A surface made largely of small aliphatic side chains and exposed backbone poses an awkward problem: a binder must cover the nonpolar atoms while leaving the peptide groups hydrogen-bonded. Here that surface belongs to a Methylobacteriaceae histidine kinase, and the binder is an antibody Fv. All structures and binding effects are computed, not measured.

Target: MTAHEIVDLNRARAALARQCHAITKRMGAIDLAPVSMAEDLTRILLAIEAVDRALVVAGHPYLPPELQAGT

Starting Fv: VH: QVQLQQSGPGLVKPSGTLSLTCAVSGASISSRYWWSWVRQSPGRGLEWIGGILPGVRTKYSPSLKSRVTMSVDQPKNQFSLHLTSVTAADTAVYYCARMGYNYGYWGQGTLVTVSS VL: DIQLTQSPSSLSVSVGDRVTITCRASQADDVIIAWYQQKPGKAPKLLLYAADELLSGVPSRFSGSGSGTDFTLTISSLQPEDFATYYCQHVHKDFFFGGGTKVEIK

Numbering is sequential along each chain, and antibody residues are labelled VH or VL.

The first trial is VH Asn102Asp, at a CDR-H3 residue that hydrogen-bonds to the target's Leu63 backbone and, through its own backbone, to Gln68. In a word, the prediction is worse. No reliable pose emerges, but a carboxylate may be a poor substitute for a neutral amide here. The starting design remains the incumbent.

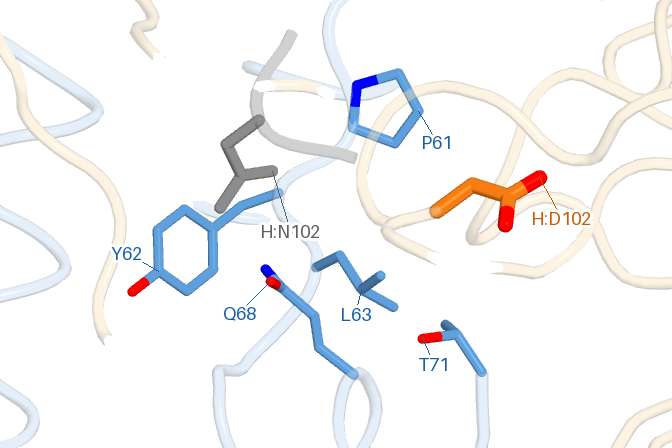
VH Asn102Asp overlaid on the earlier pose, with the old side chain gray, the new one orange, and target residues, including Leu63 and Gln68, blue. Here and below, any dashes link polar atoms that lie close in one sampled model; a bond that most other predictions lack is treated as absent in the text.

VH Tyr105Asn/VL Leu55Asn replaces a ring resting on target Thr71 and a leucine grazing Gln68. When modelled, the complex is essentially unaffected. Both asparagines only brush the target, suggesting that the original contacts contribute little.

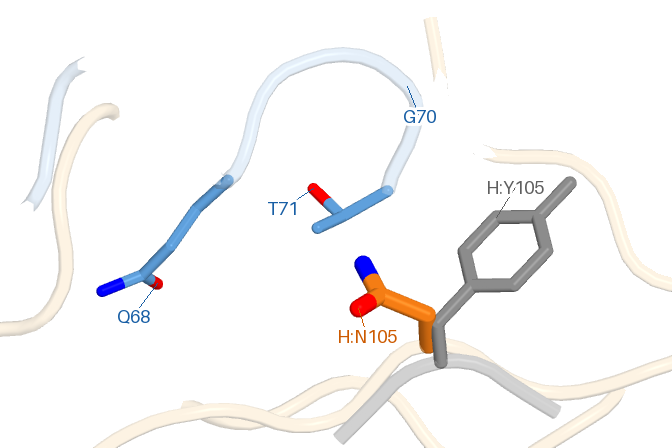
VH Tyr105Asn with target Gln68, Gly70 and Thr71.

VH Arg32Tyr changes a CDR-H1 residue lying against target Val56. This binder is predicted to match the incumbent. The tyrosine just reaches target Pro61, and hydrogen bonds gained and lost along CDR-H3 may cancel out.

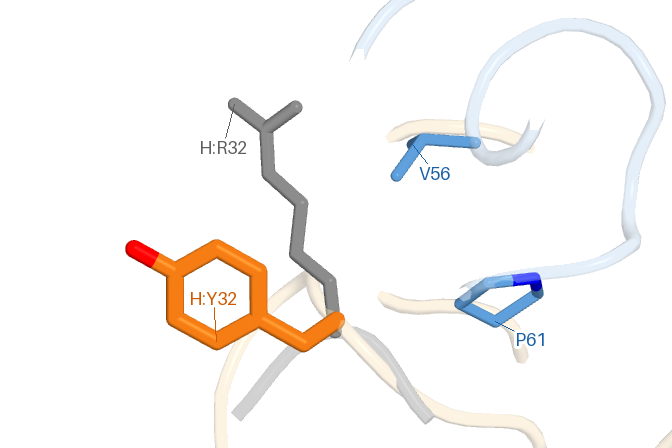
VH Arg32Tyr with target Val56 and Pro61.

VH Tyr33Phe/Tyr105Asp alters the rings covering target Pro61 and Leu63, and Thr71, respectively. I would call the computed result neutral. The phenylalanine keeps both partners, so the hydroxyl looks dispensable, while the aspartate merely skims target Ala69.

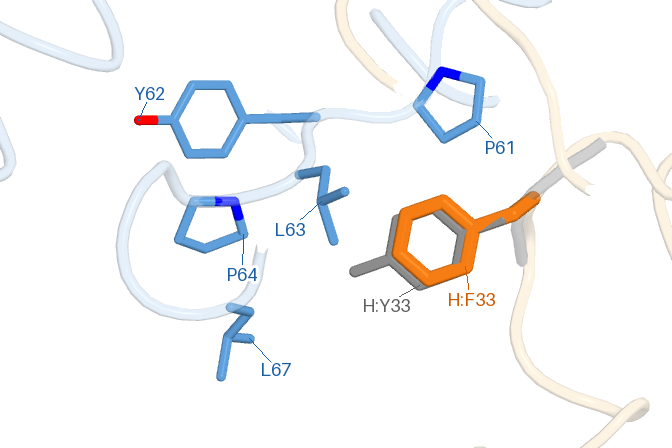
VH Tyr33Phe with target Pro61 and Leu63.

VH Tyr101Phe removes the hydroxyl from a ring lying on the target's helical Ile6 and Asn10. The modelled complex is about as stable as before. Both contacts persist, so the ring probably does the work.

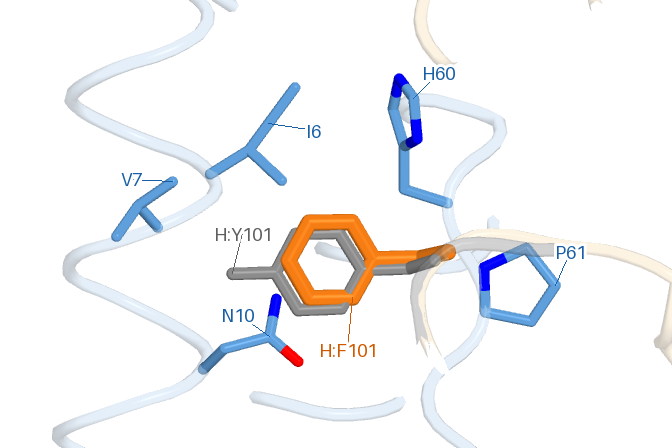
VH Tyr101Phe with target Ile6 and Asn10.

VH Arg98Met/VL Ile32Tyr changes an arginine grazing target Leu63 and an isoleucine nestled against Ala3, Ile6 and Val7. The variant is expected to underperform the incumbent. Its pose is uncertain; tyrosine may crowd the helix, but losing the arginine could equally be responsible.

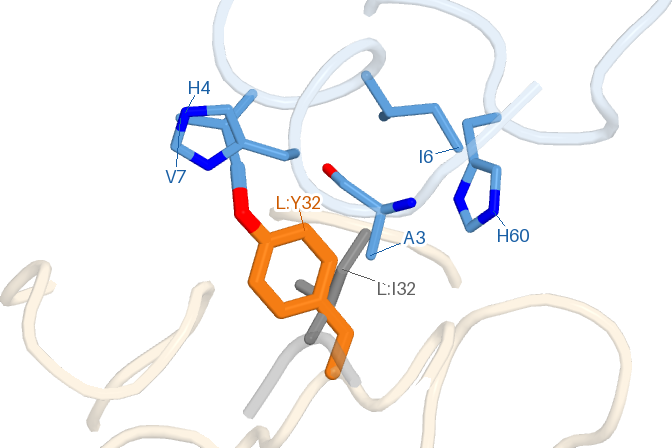
VL Ile32Tyr with target Ala3, Ile6 and Val7.

VH Tyr33Phe/Tyr105Leu returns to the rings over target Pro61, Leu63 and Thr71. The predicted verdict is better, and this becomes the incumbent. Both new residues retain the old partners. Since the same phenylalanine gave no gain alongside aspartate, leucine is preferred to aspartate at VH 105, plausibly because it preserves packing against the target's tail.

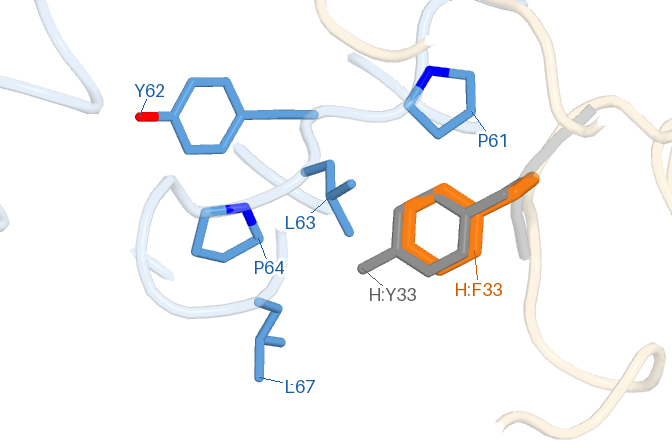
VH Tyr33Phe with the target loop around Pro61 and Leu63.

VH Arg32Gly removes the side chain that leans on target Val56. In the model the complex is stabilized, and the mutation is kept. The pose shifts: VH Tyr101 gains packing and a backbone hydrogen bond with target His60, VH Trp34 trades its hydrogen bond to target Gly59 for packing, and VH Trp34 and Leu53 leave target Pro61. Glycine's small size or flexibility probably permits this resettling.

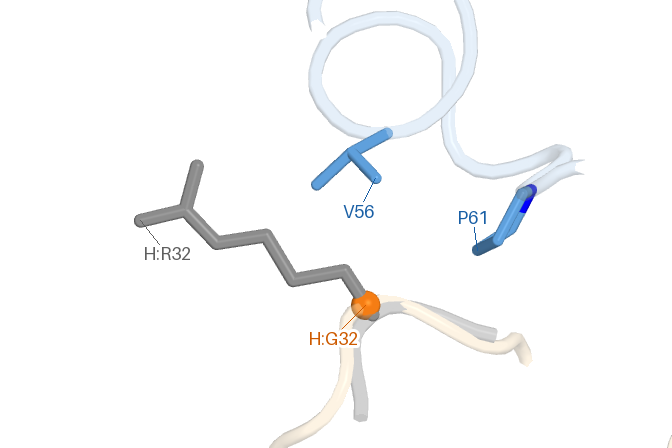
VH Arg32Gly near target Val56 and Pro61, with the old binder overlaid on the new pose.

VH Tyr101His/Asn102Phe changes a ring now spanning target Ile6, Val7, Asn10 and His60, and an asparagine now against Gln68. This binder is predicted to fall far short of the incumbent. Histidine retains only the backbone hydrogen bond, while phenylalanine takes over target Ile6 and Asn10, apparently a poor replacement for the tyrosine's broad coverage.

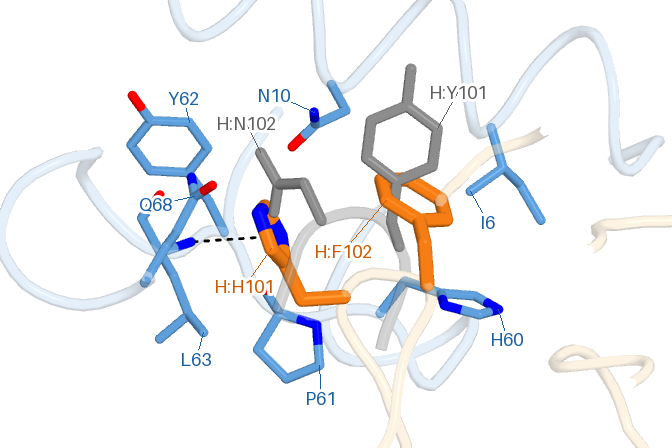
VH Tyr101His/Asn102Phe with target Ile6, Asn10, His60 and Gln68.

VH Phe33Tyr/Asn102Phe restores the hydroxyl over target Pro61 and Leu63 and replaces the asparagine beside Gln68. In short, the prediction is far worse. The tyrosine loses target Leu63, and the phenylalanine turns to Pro61 and Tyr62. Suspicion falls on VH Asn102Phe, shared with the previous trial, though neither isolates it.

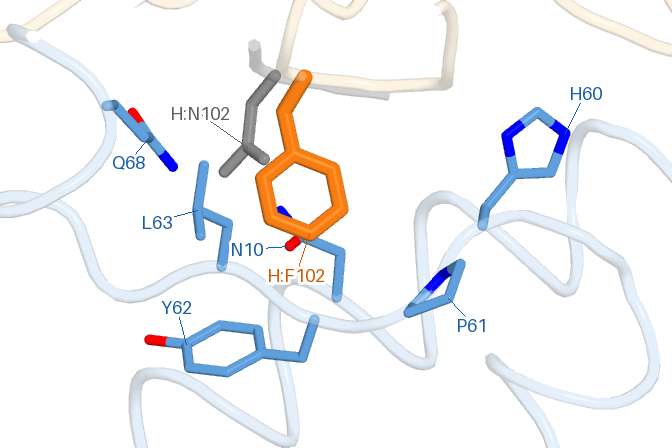
VH Asn102Phe with target Pro61, Tyr62 and Gln68.

VH Ser31Asp/VL Lys93Ser alters residues that just brush target Pro61 and Met1, respectively. Modelled stability hardly changes. The aspartate stays peripheral and the serine has no persistent partner, so charge at these edges seems to matter little.

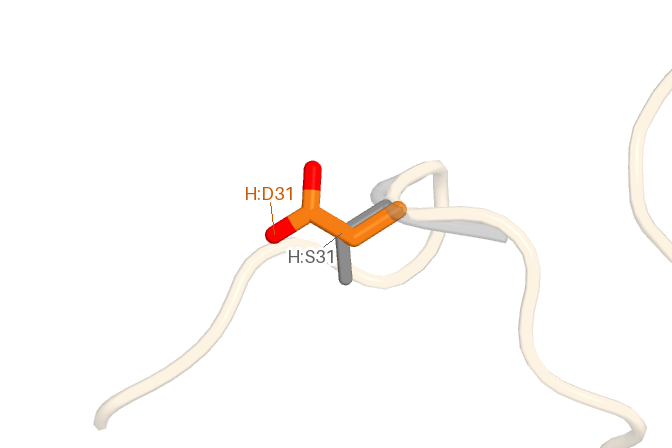
VH Ser31Asp, with no target residue near enough to draw.

VH Val56Asp/VL His92Tyr changes a valine without lasting target contact and a CDR-L3 histidine that touches target Thr2 and Ala3 and hydrogen-bonds to Met1 and His60. The variant is predicted to outbind the incumbent and replaces it. Tyrosine keeps those interactions and adds target Ile6, while the aspartate remains unengaged. The larger ring is the likelier contributor, but the mutations are not tested separately.

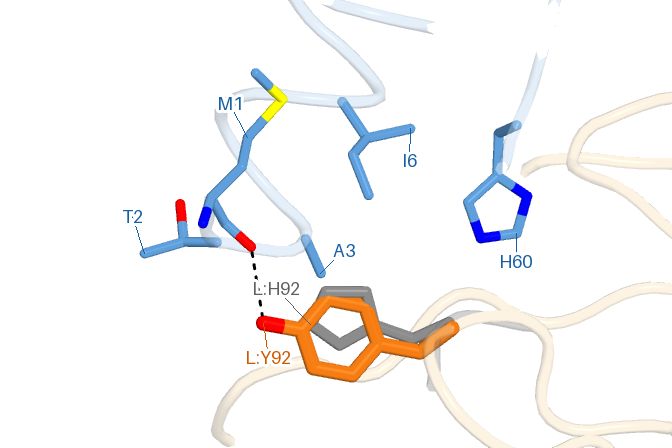
VL His92Tyr with target Met1, Thr2, Ala3, Ile6 and His60.

VH Gly32Trp/VL Tyr92Asn replaces that same tyrosine and the glycine skirting target Val56, Gly59 and Pro61. My summary of the prediction is much worse. Without a dependable pose, I can only suggest crowding in CDR-H1, lost aromatic packing in CDR-L3, or both.

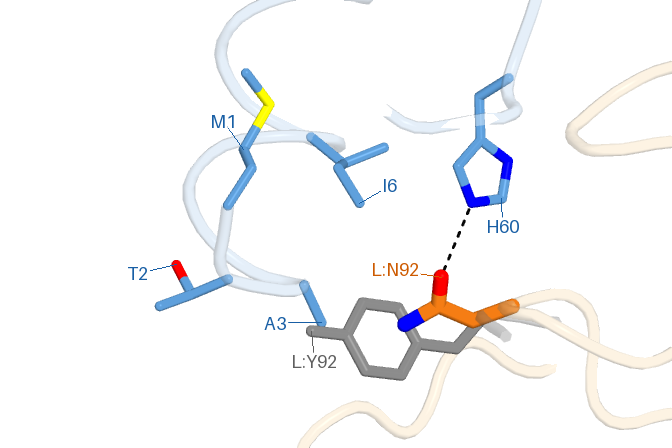
VL Tyr92Asn with target Met1, Ala3, Ile6 and His60.

VH Phe33Ile/Asn102Asp changes the ring on target Pro61 and Leu63 and the amide against Gln68. The modelled complex is strongly destabilized. Isoleucine keeps both partners and aspartate hydrogen-bonds to target Gln68, but VH Tyr101 loses target Ile6 and packing on Gly59 disappears. The aspartate, already unfavorable alone, probably shares the blame.

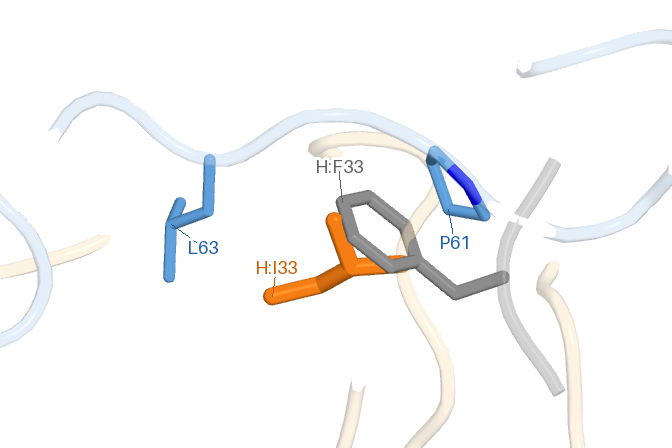
VH Phe33Ile with target Pro61 and Leu63.

VH Gly32Ile/Leu105Thr alters the glycine near target Val56 and the leucine now resting on Gly70. This binder is expected to trail the incumbent by a wide margin. Isoleucine meets target Val56, but threonine disengages, and neighboring contacts with target Gln68 and Ala69 vanish. Releasing the tail and refilling the glycine's space may both be costly.

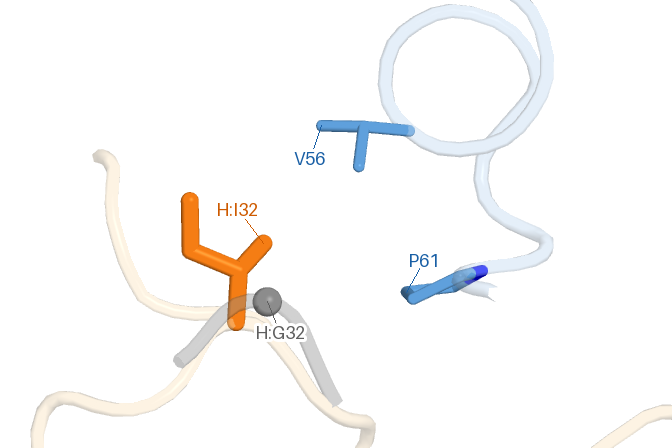
VH Gly32Ile near target Val56 and Pro61, with the old binder overlaid on the new pose.

VH Ser31Leu/Gly100Pro changes residues in glancing contact with target Pro61 and His60, respectively. The computed verdict is far worse. No trustworthy pose is available to explain it, though proline could distort the CDR-H3 backbone next to VH Tyr101.

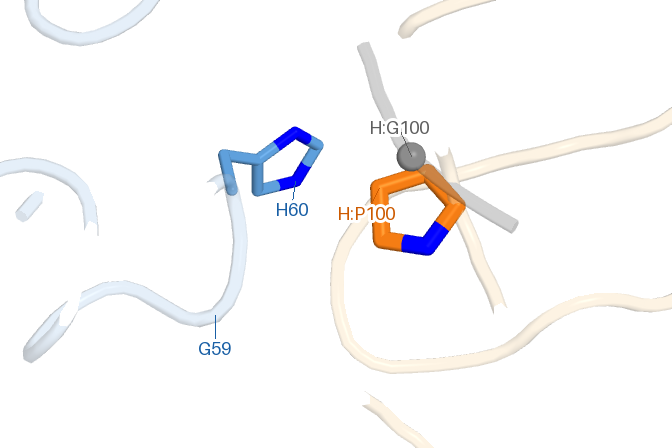
VH Gly100Pro with target Gly59 and His60.

VH Phe33Trp enlarges the ring over target Pro61 and Leu63. When modelled, the complex is destabilized. Tryptophan holds both partners, but CDR-H3 loses packing with target Ile6 and Gln68 and a hydrogen bond to Pro61, suggesting that the indole displaces its neighbors.

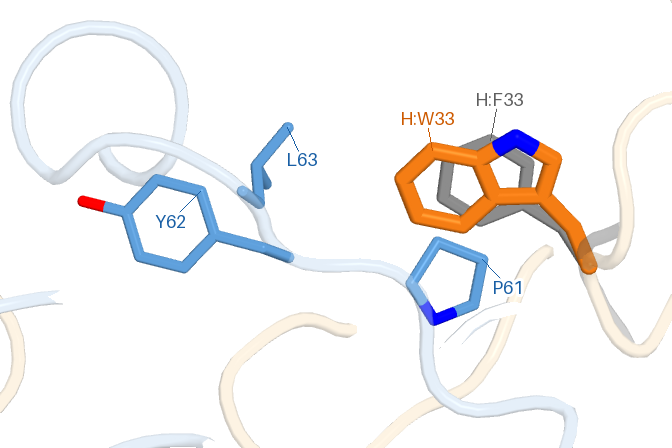
VH Phe33Trp with target Pro61, Tyr62 and Leu63.

VH Asn102Leu swaps the amide against target Gln68 for a hydrocarbon of similar size. The variant is predicted to bind far more weakly than the incumbent. Leucine still meets target Gln68, although VL Leu55 no longer does. That hardly explains so large a loss; the position may need neutral polarity.

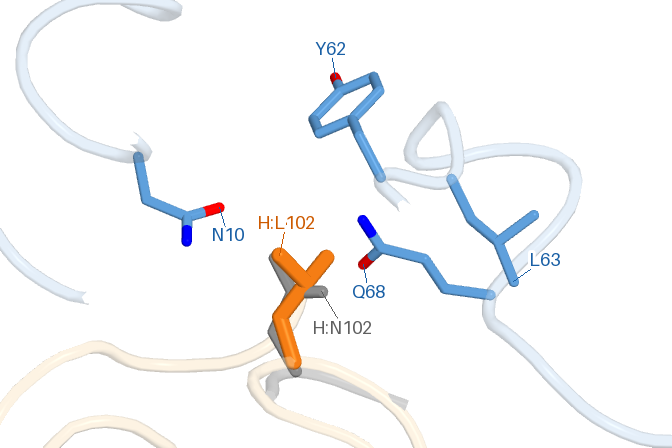
VH Asn102Leu with target Leu63 and Gln68.

The best design therefore carries VH Arg32Gly/Tyr33Phe/Val56Asp/Tyr105Leu and VL His92Tyr. It is predicted to bind far better than the starting Fv, with a confidently modelled interface.

Final Fv: VH: QVQLQQSGPGLVKPSGTLSLTCAVSGASISSGFWWSWVRQSPGRGLEWIGGILPGDRTKYSPSLKSRVTMSVDQPKNQFSLHLTSVTAADTAVYYCARMGYNYGLWGQGTLVTVSS VL: DIQLTQSPSSLSVSVGDRVTITCRASQADDVIIAWYQQKPGKAPKLLLYAADELLSGVPSRFSGSGSGTDFTLTISSLQPEDFATYYCQHVYKDFFFGGGTKVEIK

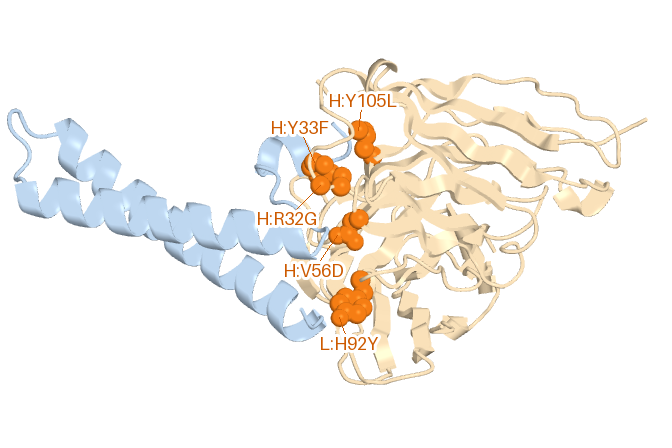
The final complex, with the target pale blue, the binder pale orange and the mutated side chains as orange spheres.

The predictions favor a binder that covers the target's N-terminal helix with nonpolar surface while hydrogen-bonding to the nearby loop. Aromatic rings at VH 101 and VL 92 reach target Ile6 and use their backbones to bond to His60, with aliphatic VL Ile32 alongside on the helix. Over target Pro61 and Leu63, the preferred arrangement is phenylalanine at VH 33 together with VH Tyr103, which also bonds to the target backbone. Glycine at VH 32 appears to let these contacts settle, while asparagine at VH 102 and leucine at VH 105 meet the target's tail.

The clearest things to avoid are aspartate or leucine at VH 102 and tryptophan at VH 33. Paired mutations also caution, less decisively, against phenylalanine at VH 102, proline at VH 100, tryptophan or isoleucine at VH 32, tyrosine at VL 32, and smaller polar residues at VH 101 or VL 92. Changing charge at VH 31 and VL 93 brings no predicted benefit.